Interviewer: What is the target, and where does the binder sit?

Designer: It is a phage tail assembly chaperone from the Terrabacteria group, possibly just one domain. The site spans an exposed strand edge and neighbouring helices. All structures and binding changes here are computed, not measured.

Interviewer: The target sequence is MLYAWVQSGALCTTGELQNIPEGHRDSAVAFPHLEWPKDADLLVFDGTAIREKSPEELRQERLGNALHNLRAERDRRLAATDWVVARAYEQGVPVPPKWAAYRQALRDLPQVITEEQLLSGQIPWPEPPAS

The starting binder, a 72-residue minibinder, is QSETYYLEVESPNSKTFHPVKDKEKAIKIAKEIVEFYKEEKGKSATIYIFKSDDNLSFEKRKDKPIFQIEVQ

The first trial is Pro12Ala/Lys25Ile/Ile29Tyr/Ser44Gly. Binder Lys25 forms a salt bridge with target Glu16, Ile29 rests on target Trp36 and Pro37, and the two loop residues only graze the target. What happens?

Designer: It is predicted to bind worse. The salt bridge disappears, and Tyr29 keeps only target Trp36. Either loss could matter, as could a looser loop, so the start remains the working design.

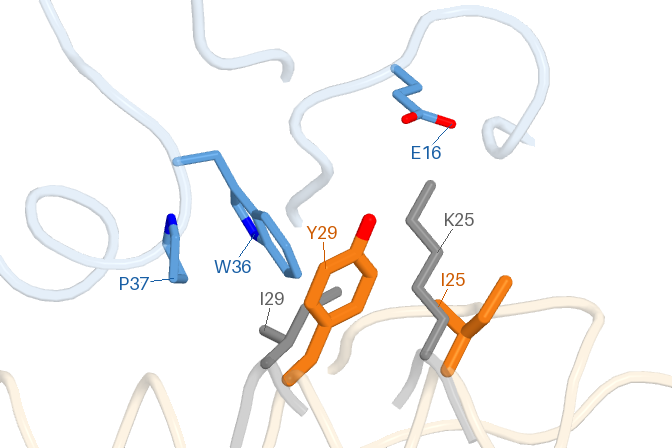
Ile29Tyr and Lys25Ile near target Glu16, Trp36 and Pro37, with old side chains gray, new ones orange and target residues blue. In every panel, a dashed line is a polar contact in that particular model; only those that persist from model to model count as bonds in the text.

Interviewer: What about Pro19Leu, in the binder's second strand, where proline lies against target Trp5?

Designer: Predicted affinity is higher, and the mutation is kept. Leucine retains target Trp5, adds Pro21, and makes backbone hydrogen bonds with Thr13 and Thr14. Proline has no amide hydrogen to donate, so replacing it probably extends the pairing between the two proteins' strands.

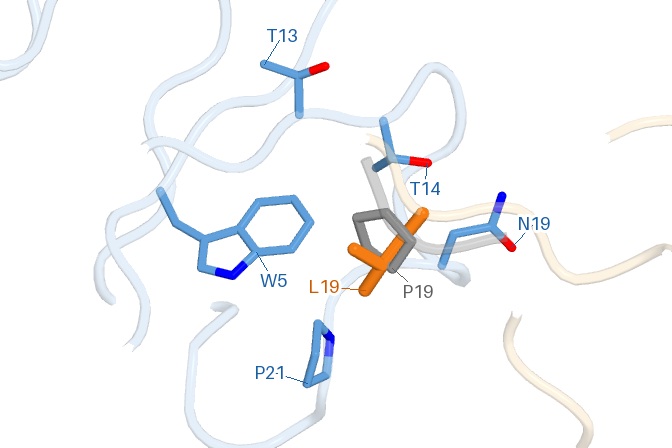
Pro19Leu with target Trp5, Thr13, Thr14, Asn19 and Pro21.

Interviewer: Phe36Tyr/Tyr37Phe moves a hydroxyl along the binder's helix. Phe36 touches target Pro37 and Lys38, while Tyr37 skims target Asp41.

Designer: Predicted binding is about the same, so the working design stands. Tyr36 keeps only target Lys38, and Phe37 settles against target Asp41. Shifting the hydroxyl seems to buy nothing.

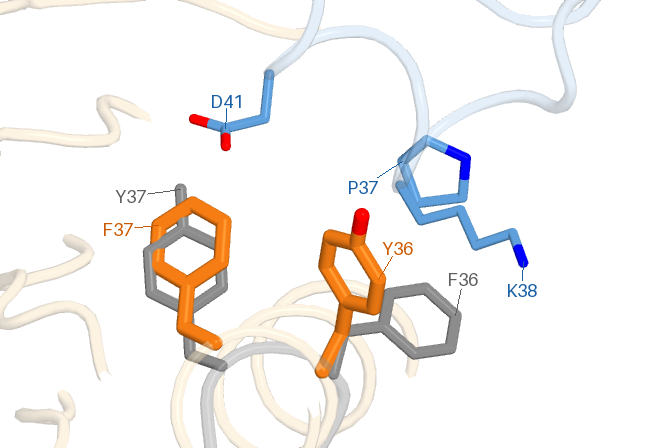
Phe36Tyr and Tyr37Phe beside target Pro37, Lys38 and Asp41.

Interviewer: And Lys43Arg, where the binder's loop lysine pairs with target Asp41?

Designer: That is a predicted loss, and lysine stays. Arginine keeps the salt bridge and new contacts appear elsewhere, so the contacts don't explain it.

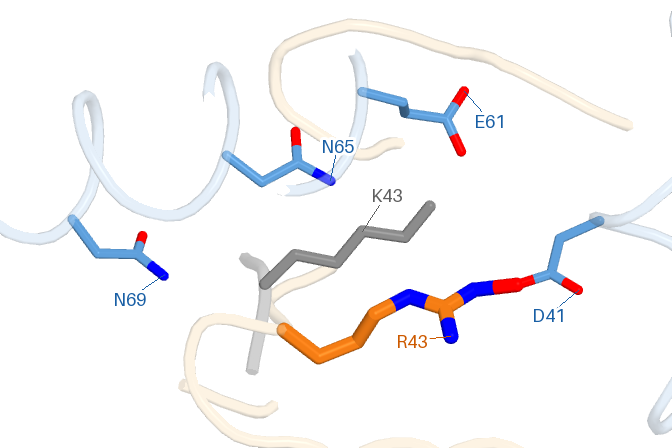
Lys43Arg among target Asp41, Glu61, Asn65 and Asn69.

Interviewer: Tyr6Arg changes the binder's first strand, where tyrosine just brushes target Gln7.

Designer: It is predicted to bind far worse and is dropped. Arginine finds no lasting partner. So little contact is lost that I suspect the aromatic ring supports the binder's own sheet, or that charge is unwelcome here.

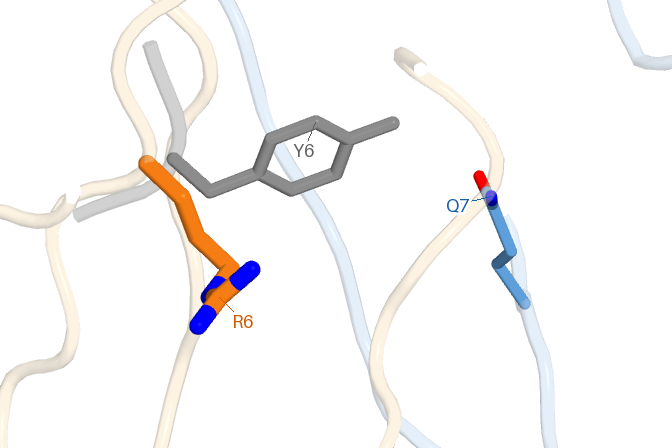
Tyr6Arg near target Gln7.

Interviewer: How does Thr16Ile/Phe36Arg fare? Binder Thr16 hardly reaches target Leu11, and Phe36 lies on target Pro37 and Lys38.

Designer: The pair is predicted to stabilize the complex and joins the working design. Ile16 nestles against target Leu11 and Ala40, a nonpolar patch suited to isoleucine. Arg36 keeps target Lys38 and forms a salt bridge to Asp41, which binder Tyr37 now hydrogen-bonds too. Both changes plausibly help, but this trial cannot divide the credit.

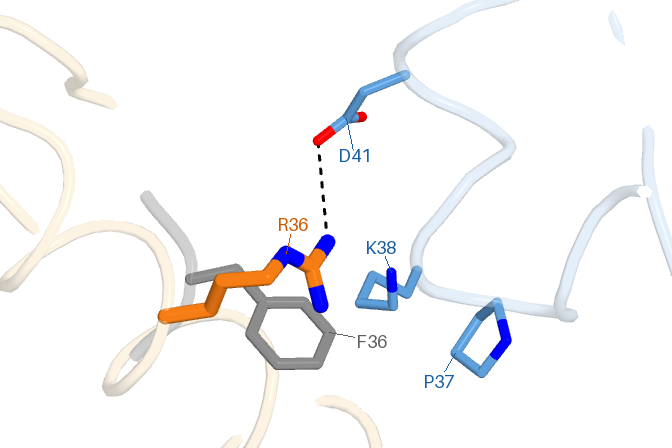
Phe36Arg with target Pro37, Lys38 and Asp41.

Interviewer: Take Lys15Trp/His18Thr/Lys25Trp/Lys43Tyr. Binder His18 hydrogen-bonds to target Thr13 and touches Trp36 and Pro37. Lys43 pairs with target Asp41, while Lys15 and Lys25 lightly touch target Leu11 and Trp36, respectively.

Designer: Predicted affinity is far lower, and none is kept. The binder has no reliable modelled placement, so there are no new contacts to read. Losing the central histidine is one possible cause; the added bulk is another.

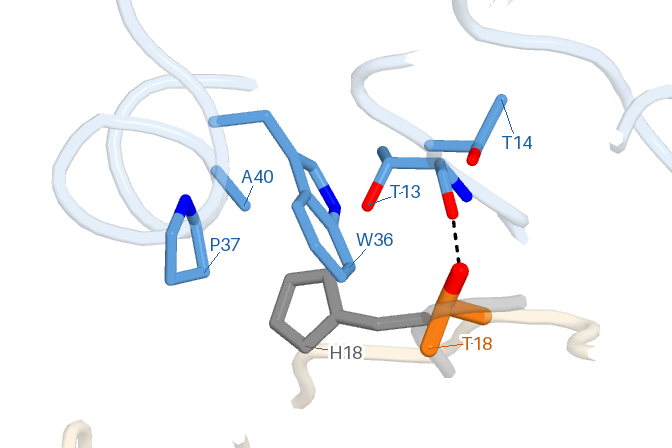
His18Thr with target Thr13, Thr14, Trp36, Pro37 and Ala40.

Interviewer: Binder Val20, on the second strand, sits against target Trp36. What does Val20Phe do?

Designer: It brings a large predicted loss, so valine stays. The ring still meets target Trp36, but binder Ile29 loses that contact, Ile16 leaves target Leu11, and Tyr37 no longer rests on target Asp41. Phenylalanine probably crowds a snug space and displaces its neighbours.

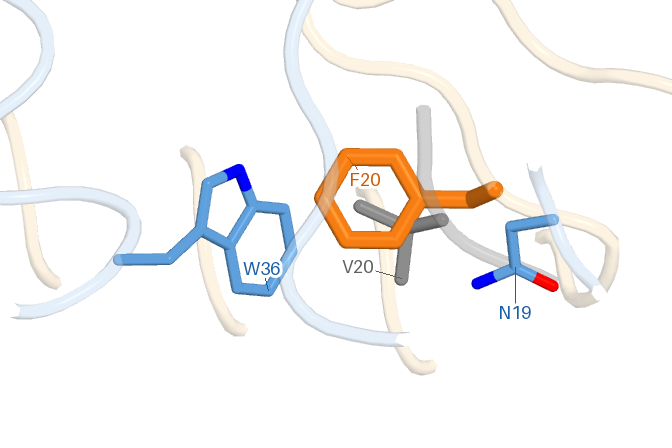
Val20Phe beside target Asn19 and Trp36.

Interviewer: Glu59Arg reverses a charge in a binder loop that grazes target Ser8.

Designer: Predicted binding hardly moves, and the mutation is left out. Arginine holds no contact, suggesting that this position mostly faces solvent.

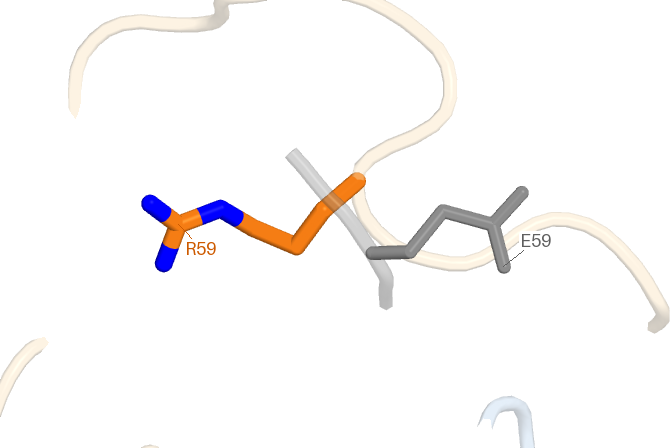
Glu59Arg, with the old binder laid onto the new pose and no target residue close enough to draw.

Interviewer: What of Asn13Tyr/Gly42Leu? Binder Asn13 skims target Gly64 and Asn65, and Gly42 makes a backbone hydrogen bond to target Asn69.

Designer: Predicted affinity is essentially unchanged, so neither is adopted. Tyr13 lies against both those neighbouring target residues and hydrogen-bonds to the Gly64 backbone, but Leu42 loses the bond to target Asn69. The effects may cancel, or both may be small.

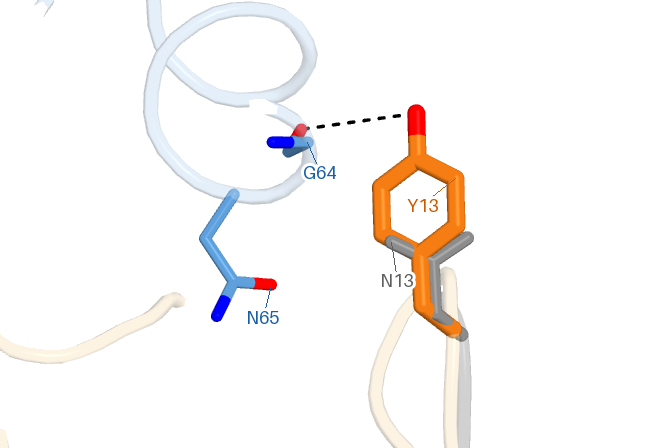
Asn13Tyr with target Gly64 and Asn65.

Interviewer: Lys43Glu puts an acid where the binder's lysine pairs with target Asp41.

Designer: There is no clear predicted change, and the working design stays. Glutamate instead touches and hydrogen-bonds to target Asn65. The salt bridge appears replaceable, perhaps because exposed charges are already well served by water.

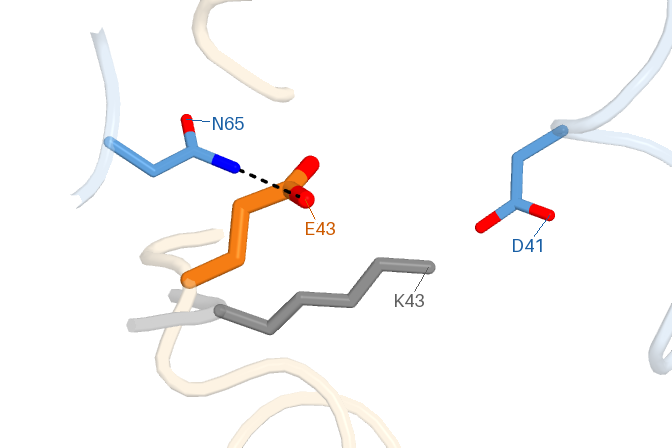
Lys43Glu near target Asp41 and Asn65.

Interviewer: In Pro12Ile/Ile16Ser, binder Pro12 starts against target His68, and Ile16 against target Leu11 and Ala40.

Designer: This is predicted to destabilize the complex greatly and is discarded. Ile12 touches target Asn65 and His68, but Ser16 scarcely reaches target Leu11 and loses Ala40. Uncovering that nonpolar patch is the likelier cause, though proline may also have shaped its loop.

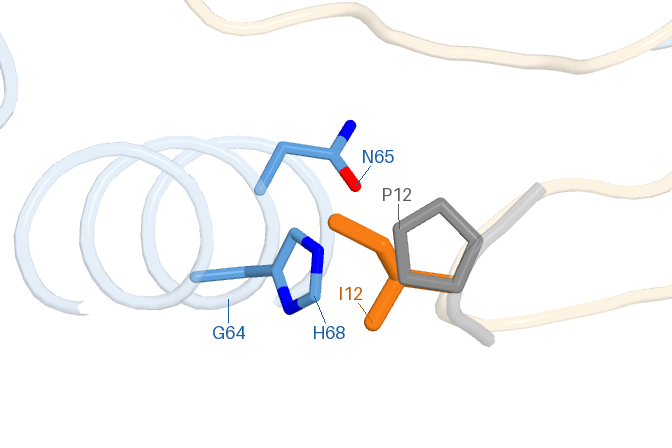
Pro12Ile beside target Gly64, Asn65 and His68.

Interviewer: And Arg36Pro? That helix arginine lies along target Lys38 and pairs with Asp41.

Designer: The binder is predicted to bind much worse, so arginine remains. Proline makes no lasting contact, and binder Tyr37 also lets go of target Asp41. Beyond removing the salt bridge, proline probably distorts the helix.

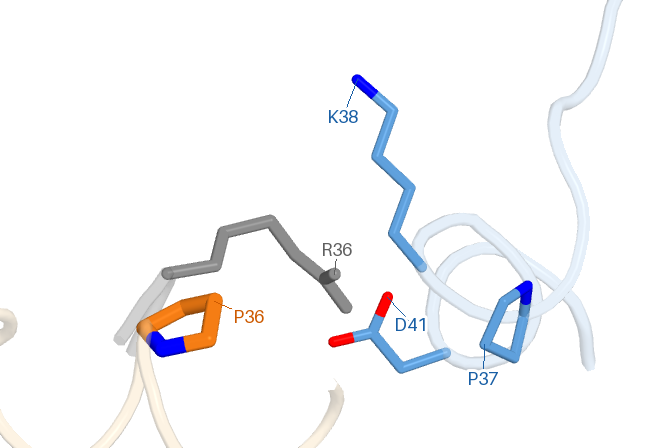
Arg36Pro with target Pro37, Lys38 and Asp41.

Interviewer: Phe58Ile shrinks a binder loop residue resting on target Gln7 and Cys12.

Designer: It is neutral for predicted binding and isn't carried forward. Isoleucine keeps only target Gln7, so the ring's reach to target Cys12 seems dispensable.

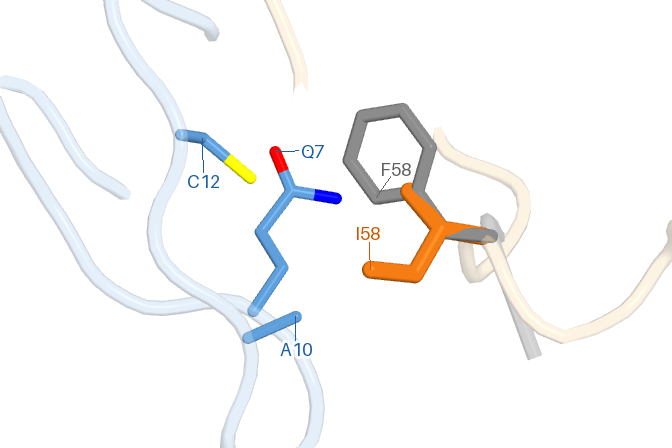
Phe58Ile near target Gln7, Ala10 and Cys12.

Interviewer: Consider Gly42Gln/Glu59His, given binder Gly42's backbone bond to target Asn69 and Glu59's faint contact with target Ser8.

Designer: Predicted affinity stays level, and both are left out. The Gln42 backbone bonds to target Asn65 instead, while His59 has no steady partner. Both loop positions appear tolerant.

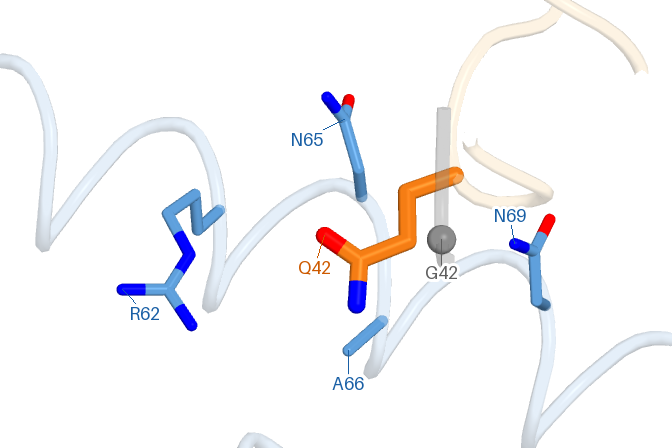
Gln42 from Gly42Gln, with target Arg62, Asn65, Ala66 and Asn69.

Interviewer: What about Gln1Gly, at the binder's N-terminus, which has no stable contact with the target?

Designer: Predicted binding is much as before, and glutamine stays. Glycine makes no contact either, as expected away from the interface.

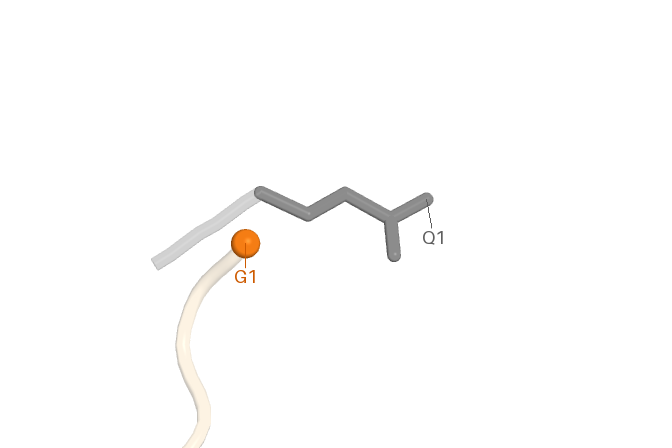
Gln1Gly, with no target residue close enough to draw.

Interviewer: Then there is Tyr6Trp/Asn13Tyr/Lys43Pro/Ser44Pro. In this design, binder Tyr6 has no steady contact, Asn13 brushes target Gly64 and Asn65, Lys43 pairs with target Asp41, and Ser44 grazes target His68 and Asn69.

Designer: This is a predicted gain, and all four enter the working design. Trp6 spreads over target Trp5, Gln7 and Cys12. Tyr13 lies against and hydrogen-bonds to target Glu61 and Asn65. Pro43 gives up the salt bridge to rest on target Asn65, and Pro44 meets target His68. Larger rings may cover more surface while the prolines stiffen the loop. No mutation is isolated, though, and Tyr13 brought no predicted gain alongside Leu42.

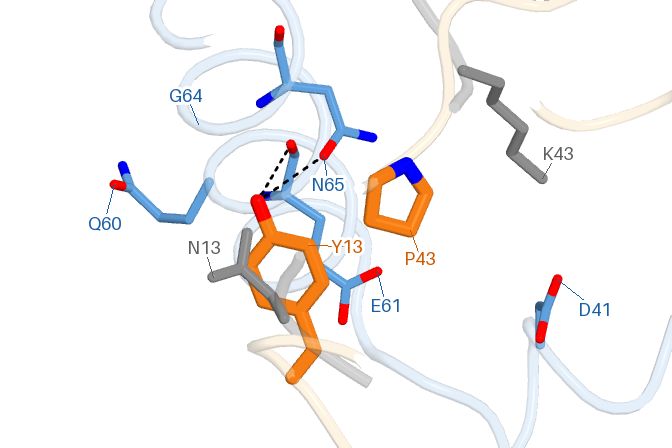
Asn13Tyr and Lys43Pro with target Asp41, Gln60, Glu61, Gly64 and Asn65.

Interviewer: Asp22Glu lengthens an acid in a binder loop with no regular target contact.

Designer: Predicted affinity is effectively the same, so aspartate stays. Glutamate finds no partner either, and the extra length seems irrelevant.

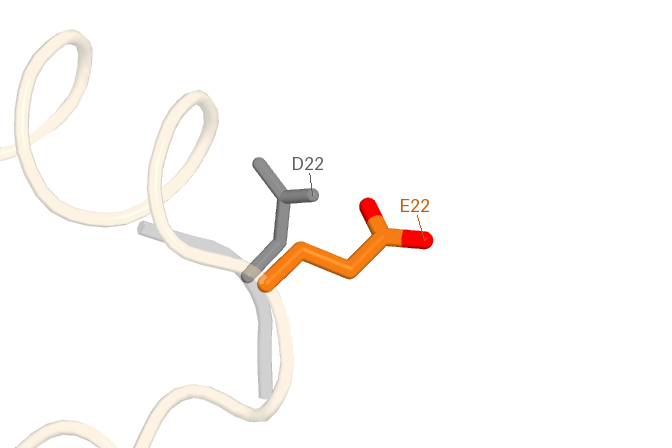
Asp22Glu, with no target residue close enough to draw.

Interviewer: Which design comes out best overall?

Designer: The one carrying Tyr6Trp/Asn13Tyr/Thr16Ile/Pro19Leu/Phe36Arg/Lys43Pro/Ser44Pro. It is predicted to bind far better than the start, with a confidently modelled interface.

Its sequence is QSETYWLEVESPYSKIFHLVKDKEKAIKIAKEIVERYKEEKGPPATIYIFKSDDNLSFEKRKDKPIFQIEVQ

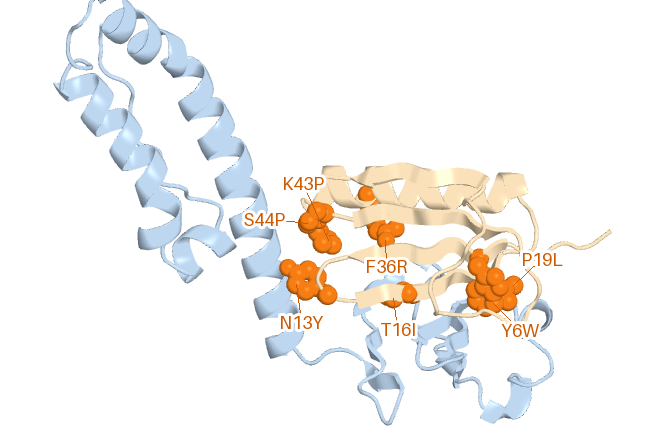
The whole final complex, with the target pale blue, the binder pale orange and side chains that differ from the start as orange spheres.

Interviewer: So what does this target want from a binder?

Designer: The predictions favor a strand that pairs with the target's edge, through the backbones of binder Phe17 and Leu19 to target Leu11, Thr13 and Thr14. Along that strand, they favor a nonpolar side chain at 16 for target Leu11 and Ala40, a compact one at 20 for target Trp36, and leucine at 19 for target Trp5 and Pro21. Binder His18, bonded to target Thr13, and Ile29, on target Trp36 and Pro37, seem worth keeping, though neither is changed alone.

Around that core, the best predicted design has Arg36 and Tyr37 facing target Asp41, Trp6 beside target Trp5, and Tyr13, Pro43 and Pro44 against the target helix bearing Asn65 and His68. Evidence for these comes mainly from grouped mutations.

The predictions argue against proline at binder positions 19 or 36, a bulky ring at 20, arginine at 6 or 43, and probably a small polar residue at 16. The substitutions tried at 1, 22, 42, 58 and 59 offer little.